Mutations in an antibody Fv modelled against an L,D-transpeptidase domain protein

The starting design was an antibody Fv, with a heavy chain (HC) and a light chain (LC), set against an L,D-TPase catalytic domain-containing protein from Jeotgalibacillus. All structures and outcomes here were obtained computationally, not measured by experiment.

Target sequence: MTLWIDVSVPKRELTLYDASEVIKRYPIAVGKMLTPTPRGNYMIVNKEENPGGPYGDMWMGLSKPHYGIHGTDNPASIGTEASQGCIRMYNEDAVELAYTVPLGTNVYIHN

Starting design: VH: QVQLVQSGPEVKKPGASVKVSCKASGYTSNDAYVSWVRQAPGQGLEWLGWINPNNGKTNYAQKFQGRVTMTTDTSTSTASMELRSLRSDDTAVYYCARDDFAILIYTRGRRYVKDIPWGQGTLVTVSS VL: DIQMTQSPVSLSASVGDRVTITCRASQSIRKFLNWYQQKPGRAPKLLIYYASLSVTGGPSRFSGRGSETEFSLTISSLQPEDFATYYCQQRYSGVWTFGQGTKLEIK

Co-folded model of the target and the binder:
Amino acid sequence: MTLWIDVSVPKRELTLYDASEVIKRYPIAVGKMLTPTPRGNYMIVNKEENPGGPYGDMWMGLSKPHYGIHGTDNPASIGTEASQGCIRMYNEDAVELAYTVPLGTNVYIHN
Amino acid sequence: QVQLVQSGPEVKKPGASVKVSCKASGYTSNDAYVSWVRQAPGQGLEWLGWINPNNGKTNYAQKFQGRVTMTTDTSTSTASMELRSLRSDDTAVYYCARDDFAILIYTRGRRYVKDIPWGQGTLVTVSS
Amino acid sequence: DIQMTQSPVSLSASVGDRVTITCRASQSIRKFLNWYQQKPGRAPKLLIYYASLSVTGGPSRFSGRGSETEFSLTISSLQPEDFATYYCQQRYSGVWTFGQGTKLEIK
């Protein structure tokens, strides 16, 4: 099993892969124009259940400091460019993803 | 599969300290915590705290702040819990459990979780 | 601090019965609640994780539901091996808090 995460900023979509196989697709929010979600290759480096506030039920930190994949207290923002650069998910999706992927899981963020 | 083997039973006098060890075999995880839970005779389960074996970070239950220390030795895959200033009401079976964060499995379109391994328990008796 | 109130404290039932055990949190814990089974002299065994996720290879007759403050564990058709003590446990606050337990005895 070779789990990795694909993030399409223009589609506002996160895809969980096992090697070349799609496991699940998730709608996400991405960064605003002036606070864009950083493109590149990263990995999950930490997790926190119930981080609170705007982060909702789950936080997954990226290898780029101060950036993460997390839940939300504003589910209406999912599918939009509404964040300060982090990747927002519905809370149930963020929890499912965090319970599925190990630390060190590769995250590819692209246009 | 991870197996957790704990140290043997202890008999202590009030005011002493006890150290219980928990050795993991068969697997090392960078995404797991070791929790410690006790159970006094005829009573329910009581959590003491957890330790992250990868970075040594701890979180102790408030009731045990100042009396408990949890440590790990990565070279031997062993977690330890020390409880100080023992009282008779600290008599209990002490368990370790390994809490793997990446616990979810998909199979045939359904979601399941892996088991959480627990040690066999260590009886600590505090009596004069 | 989050308190977990489990009910009933004890329950007598017959093989084949449908049994429901409840657990109430003093504040919202979302779905960060597990259920454990414990037999005398044994370590607890995980049954349900995150309110409703079943353990792989476990019996299908156990199901969990609930969110926020109200949770239940249901055994759809009680078997002889199900006579045990059951605990709920929250992990929402970064600490673990167990309910008082429910002892399920044969009638």

Numbering runs sequentially along each chain, not by an antibody scheme. The Fv sat across a target helix bearing Glu92, Val95, Glu96 and Tyr99, and a neighbouring stretch from Lys47 to Met58. In CDR-H3, HC Ile103 and Leu104 made backbone hydrogen bonds with target Tyr99, while LC Tyr49 and Tyr50 lay against the same residue. Salt bridges joined HC Asp31 to target Lys47, HC Arg111 to target Glu96, and LC Arg30, Lys31 and Arg91 to target Asp57, Glu92 and Glu49, respectively. Each round tested a mutation on the best design so far.

1. HC p.Phe101Trp, in CDR-H3, ranked worse than the starting design and was dropped. The phenylalanine had nestled among target Lys47, Glu49, Met58 and Tyr99. Tryptophan kept Lys47 and Glu49 and reached Glu48, but left Met58 and Tyr99. The larger ring probably fitted the hydrophobic part of this site less well.

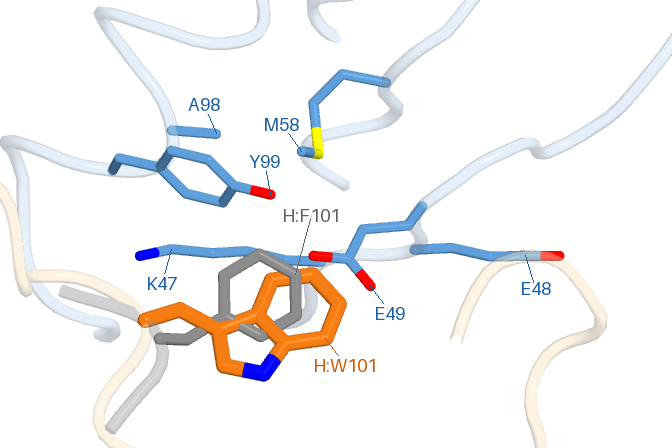
HC p.Phe101Trp with target Lys47, Glu48, Glu49, Met58 and Tyr99, showing the old side chain in gray, the new one in orange and target residues in blue. Dashes in these pictures mark polar contacts in a single prediction; only those that persist from model to model count as bonds in the text.

2. With HC p.Asp99Arg, also in CDR-H3, computed binding went up, and the mutation was carried forward. The aspartate had no stable partner on the target, whereas arginine formed a salt bridge with target Glu49. LC Arg91 also gained a hydrogen bond to target Tyr99 and LC Phe32 reached target Asn50, although HC Asp31 stopped packing against target Lys47. A long, positive side chain plausibly suited this acidic patch better than a short, negative one.

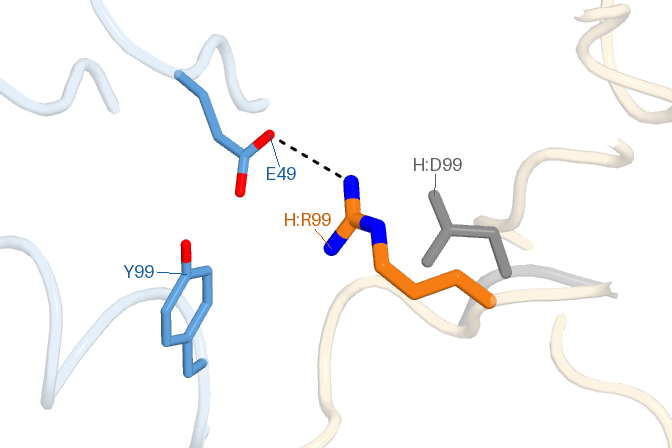
HC p.Asp99Arg with target Glu49 and Tyr99.

3. LC p.Phe32Leu, in CDR-L1, ranked far worse than the best design so far. The ring had rested against target Glu49, Asn50 and Asp57, but leucine only grazed Asn50 and Tyr99, and LC Tyr50 lost its packing on target Tyr99. A broad, flat face seemed to cover this polar surface in a way the branched side chain could not. Phenylalanine stayed.

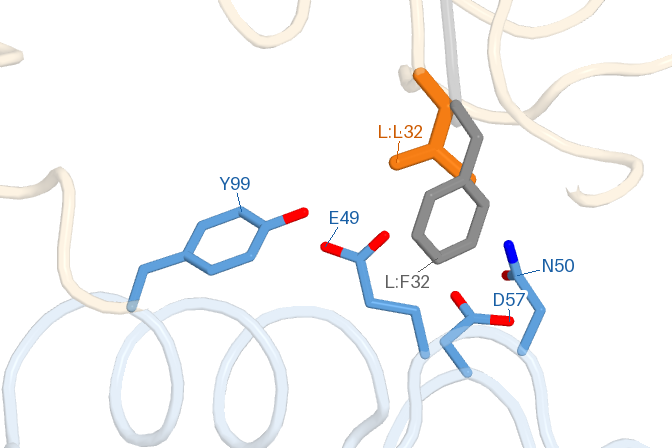
LC p.Phe32Leu with target Glu49, Asn50, Asp57 and Tyr99.

4. HC p.Phe101Glu sent computed binding sharply down and was discarded. Glutamate made a salt bridge with target Lys47 and touched Leu103, but gave up the ring's packing on Glu49, Met58, Ala98 and Tyr99. The hydrogen bond from LC Arg91 to target Tyr99 also went. The new charge pair apparently could not repay the lost hydrophobic contact, and with the tryptophan result this suggested a site selective for both size and chemistry.

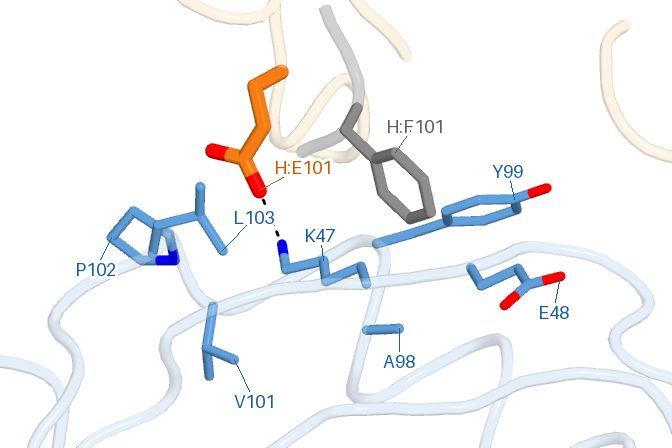
HC p.Phe101Glu with target Lys47, Ala98, Tyr99 and Leu103.

5. After HC p.Tyr106Asn, in CDR-H3, the design ranked far worse, so the tyrosine was retained. It had packed against target Ile23, while the asparagine variant could not be placed on the target with confidence. Losing a hydrophobic contact may have contributed, but there were no reliable new contacts from which to judge.

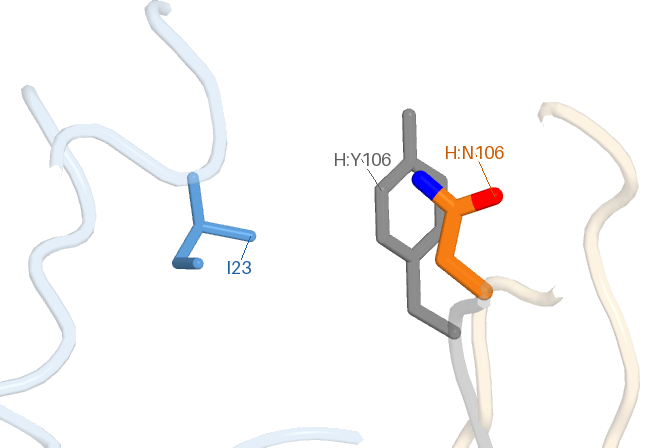
HC p.Tyr106Asn with target Ile23.

6. LC p.Tyr50Ile, in CDR-L2, left the ranking about level and was not taken up. Tyrosine had contacted target Val95 and Tyr99, and isoleucine held only Tyr99. LC Phe32 picked up target Val95 while leaving Glu49 and Asn50, and LC Arg91 gained a hydrogen bond to target Asn50. These exchanges may have roughly cancelled.

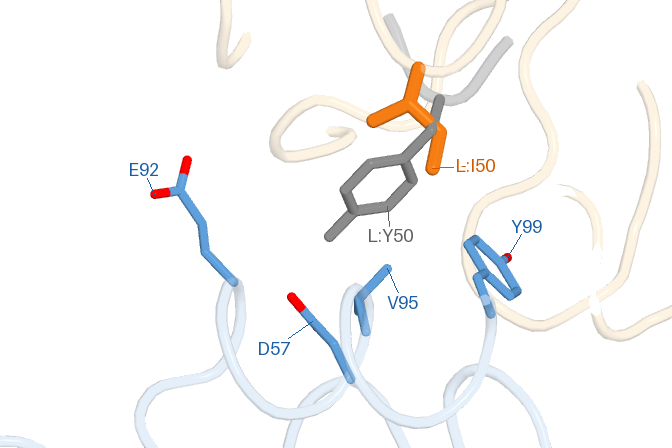
LC p.Tyr50Ile with target Val95 and Tyr99.

7. Computed binding fell steeply with HC p.Asn30Trp, in CDR-H1, and the mutation was set aside. Asparagine had just brushed target Leu103, and tryptophan found no lasting contact. Elsewhere, HC Phe101 came off target Ala98, LC Lys31 stopped packing against target Glu92, and HC Arg111 came close to the like-charged target Lys24. The bulky ring may have disturbed how the Fv sat, since the local contacts alone did not explain so large a loss.

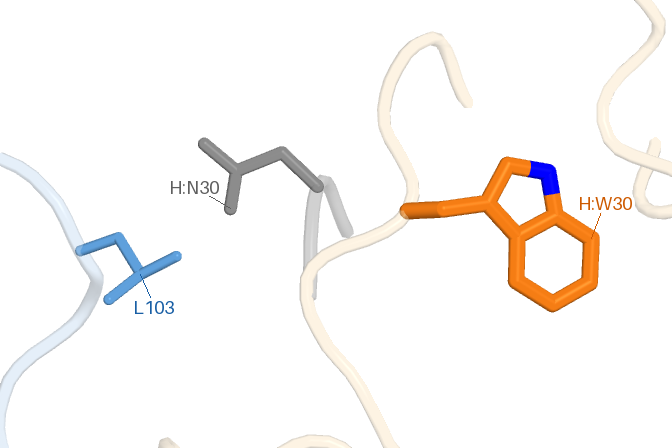
HC p.Asn30Trp with target Leu103.

8. LC p.Tyr49Ala, a framework mutation, ranked far worse and was rejected. The tyrosine had lain against target Tyr99, which alanine no longer reached. LC Tyr50 and Arg91 lost their packing and hydrogen bond, respectively, with the same target residue, and LC Lys31 lost its packing on target Glu92. The framework ring therefore appeared to support its neighbours as well as making its own contact.

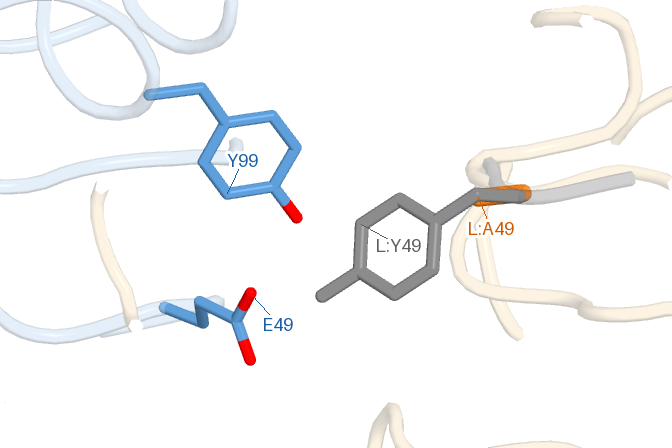
LC p.Tyr49Ala with target Glu49 and Tyr99.

9. HC p.Tyr106Leu ranked better and joined HC Arg99 in the best design so far. Where tyrosine had packed only on target Ile23, leucine also engaged Glu96 and Thr100, though HC Arg111 gave up its packing on target Glu96. A compact hydrophobic side chain probably settled more snugly between the target's strand and helix. Smaller size alone was unlikely to be the reason, given how the polar asparagine had fared.

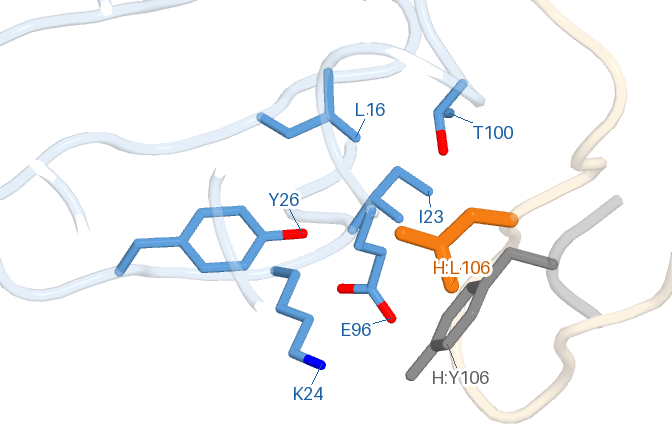
HC p.Tyr106Leu with target Ile23, Glu96 and Thr100.

10. LC p.Tyr92Phe, in CDR-L3, made little difference to computed binding, and tyrosine remained. Both rings packed against target Asn50, although the backbone hydrogen bond to that residue was no longer seen with phenylalanine. Neither that bond nor the hydroxyl seemed to count for much.

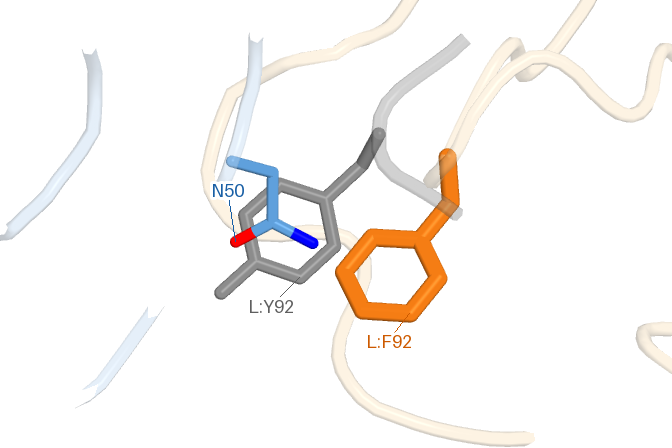
LC p.Tyr92Phe with target Asn50.

11. With HC p.Ile105Pro, in CDR-H3, the design ranked far worse and was not pursued. Isoleucine had made no consistent target contact, and proline scarcely reached target Met1, but the whole pose moved. HC Leu104 lost its packing on target Tyr99, and HC Leu106 came away from target Glu96 and Thr100. New LC contacts with target Asn50, Asp57 and Val95 did not compensate. Proline restricts the backbone and lacks an amide hydrogen, so it probably distorted the loop that presented both leucines.

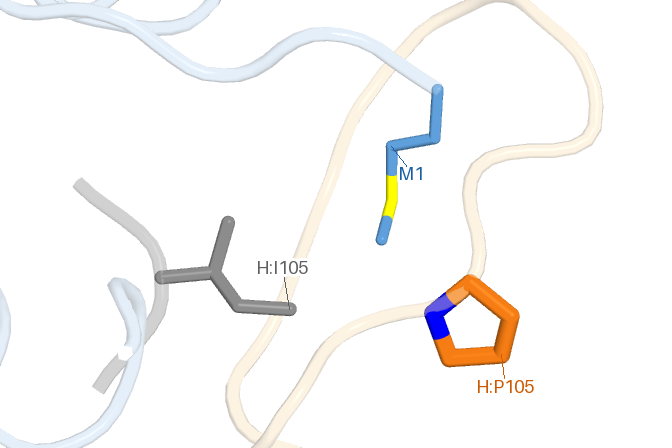
HC p.Ile105Pro with target Met1, the old binder being laid onto the new pose.

12. HC p.Arg108Lys, in CDR-H3, ranked about the same, so arginine was kept. It had only skimmed target Glu21, Val22 and Ile23, while lysine packed against Glu21. Either long, positive side chain seemed acceptable at this acidic edge.

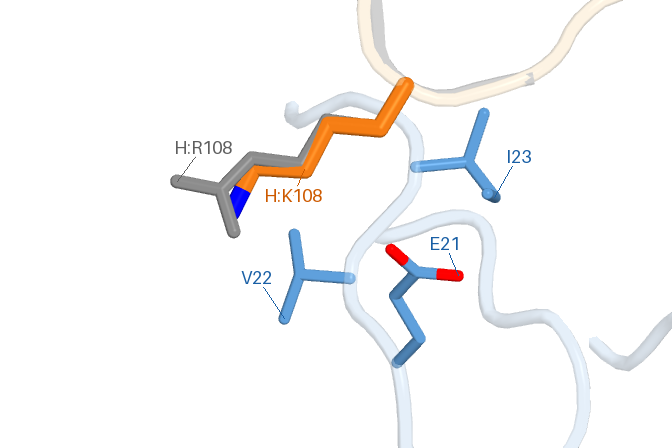
HC p.Arg108Lys with target Glu21, Val22 and Ile23.

13. HC p.Tyr112Thr, in CDR-H3, raised computed binding and was carried forward. Neither side chain had a steady contact with the target. However, HC Arg108 now packed against target Glu21 and LC Tyr50 hydrogen-bonded to target Glu92, even as HC Arg111 drew near the positive target Lys24. The benefit was presumably indirect, perhaps through the shape of the loop, but the contacts did not establish a cause.

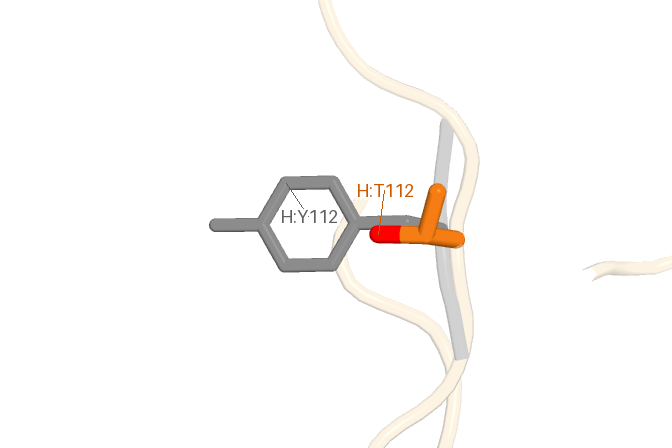
HC p.Tyr112Thr, with no target residue near enough to be drawn.

14. For LC p.Tyr49Arg, computed binding dropped a long way, and tyrosine was kept. Arginine still packed on target Tyr99, and added a hydrogen bond to it and a salt bridge with target Glu49. LC Tyr50 and Leu53 also gained contacts, but HC Ile103 lost its packing on target Tyr99 and LC Arg30 its packing on target Asp57. As with alanine, removing the ring seemed to unsettle the arrangement around target Tyr99. A further positive charge near HC Arg99 and LC Arg91, both already paired with target Glu49, may also have been costly.

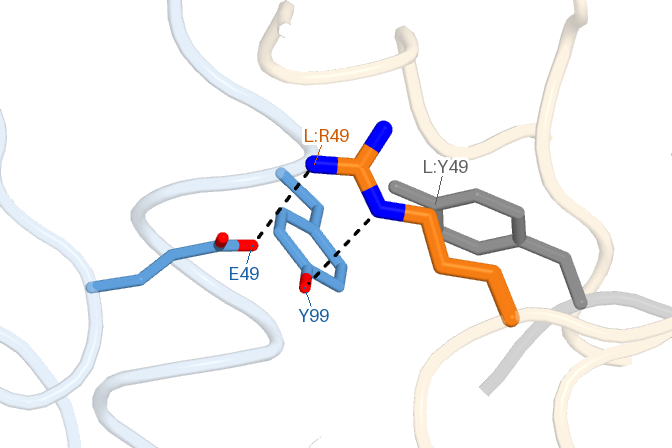
LC p.Tyr49Arg with target Glu49 and Tyr99.

The best design overall came from round 13 and carried HC p.Asp99Arg/p.Tyr106Leu/p.Tyr112Thr, with the LC unchanged. It ranked far better than the start, and its interface was predicted with confidence.

Final design: VH: QVQLVQSGPEVKKPGASVKVSCKASGYTSNDAYVSWVRQAPGQGLEWLGWINPNNGKTNYAQKFQGRVTMTTDTSTSTASMELRSLRSDDTAVYYCARRDFAILILTRGRRTVKDIPWGQGTLVTVSS VL: DIQMTQSPVSLSASVGDRVTITCRASQSIRKFLNWYQQKPGRAPKLLIYYASLSVTGGPSRFSGRGSETEFSLTISSLQPEDFATYYCQQRYSGVWTFGQGTKLEIK

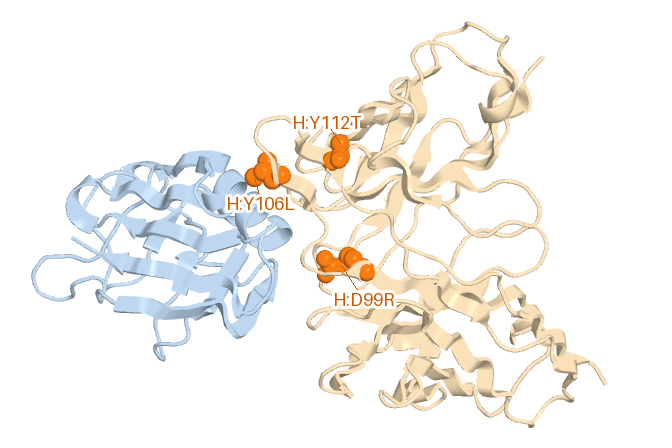
The whole final complex, with the target in pale blue, the binder in pale orange and the side chains that differ from the start as orange spheres.

The predictions favored a binder built around target Tyr99, with the backbone of HC Ile103 and Leu104 bonded to it, phenylalanine at HC 101 and tyrosine at LC 49. They also favored an aromatic ring at LC 32, leucine at HC 106 against target Ile23, Glu96 and Thr100, and arginine at HC 99 facing target Glu49. Threonine was preferred to tyrosine at HC 112, despite making no steady contact. Positive side chains met the acidic rim of target Glu21, Asp57, Glu92 and Glu96, though most were not varied, and LC 50, LC 92 and HC 108 tolerated the substitutions tried. The models argued against tryptophan at HC 30 or 101, proline at HC 105, asparagine at HC 106, and trading the rings at HC 101 or LC 49 for charged side chains, even when these made new salt bridges.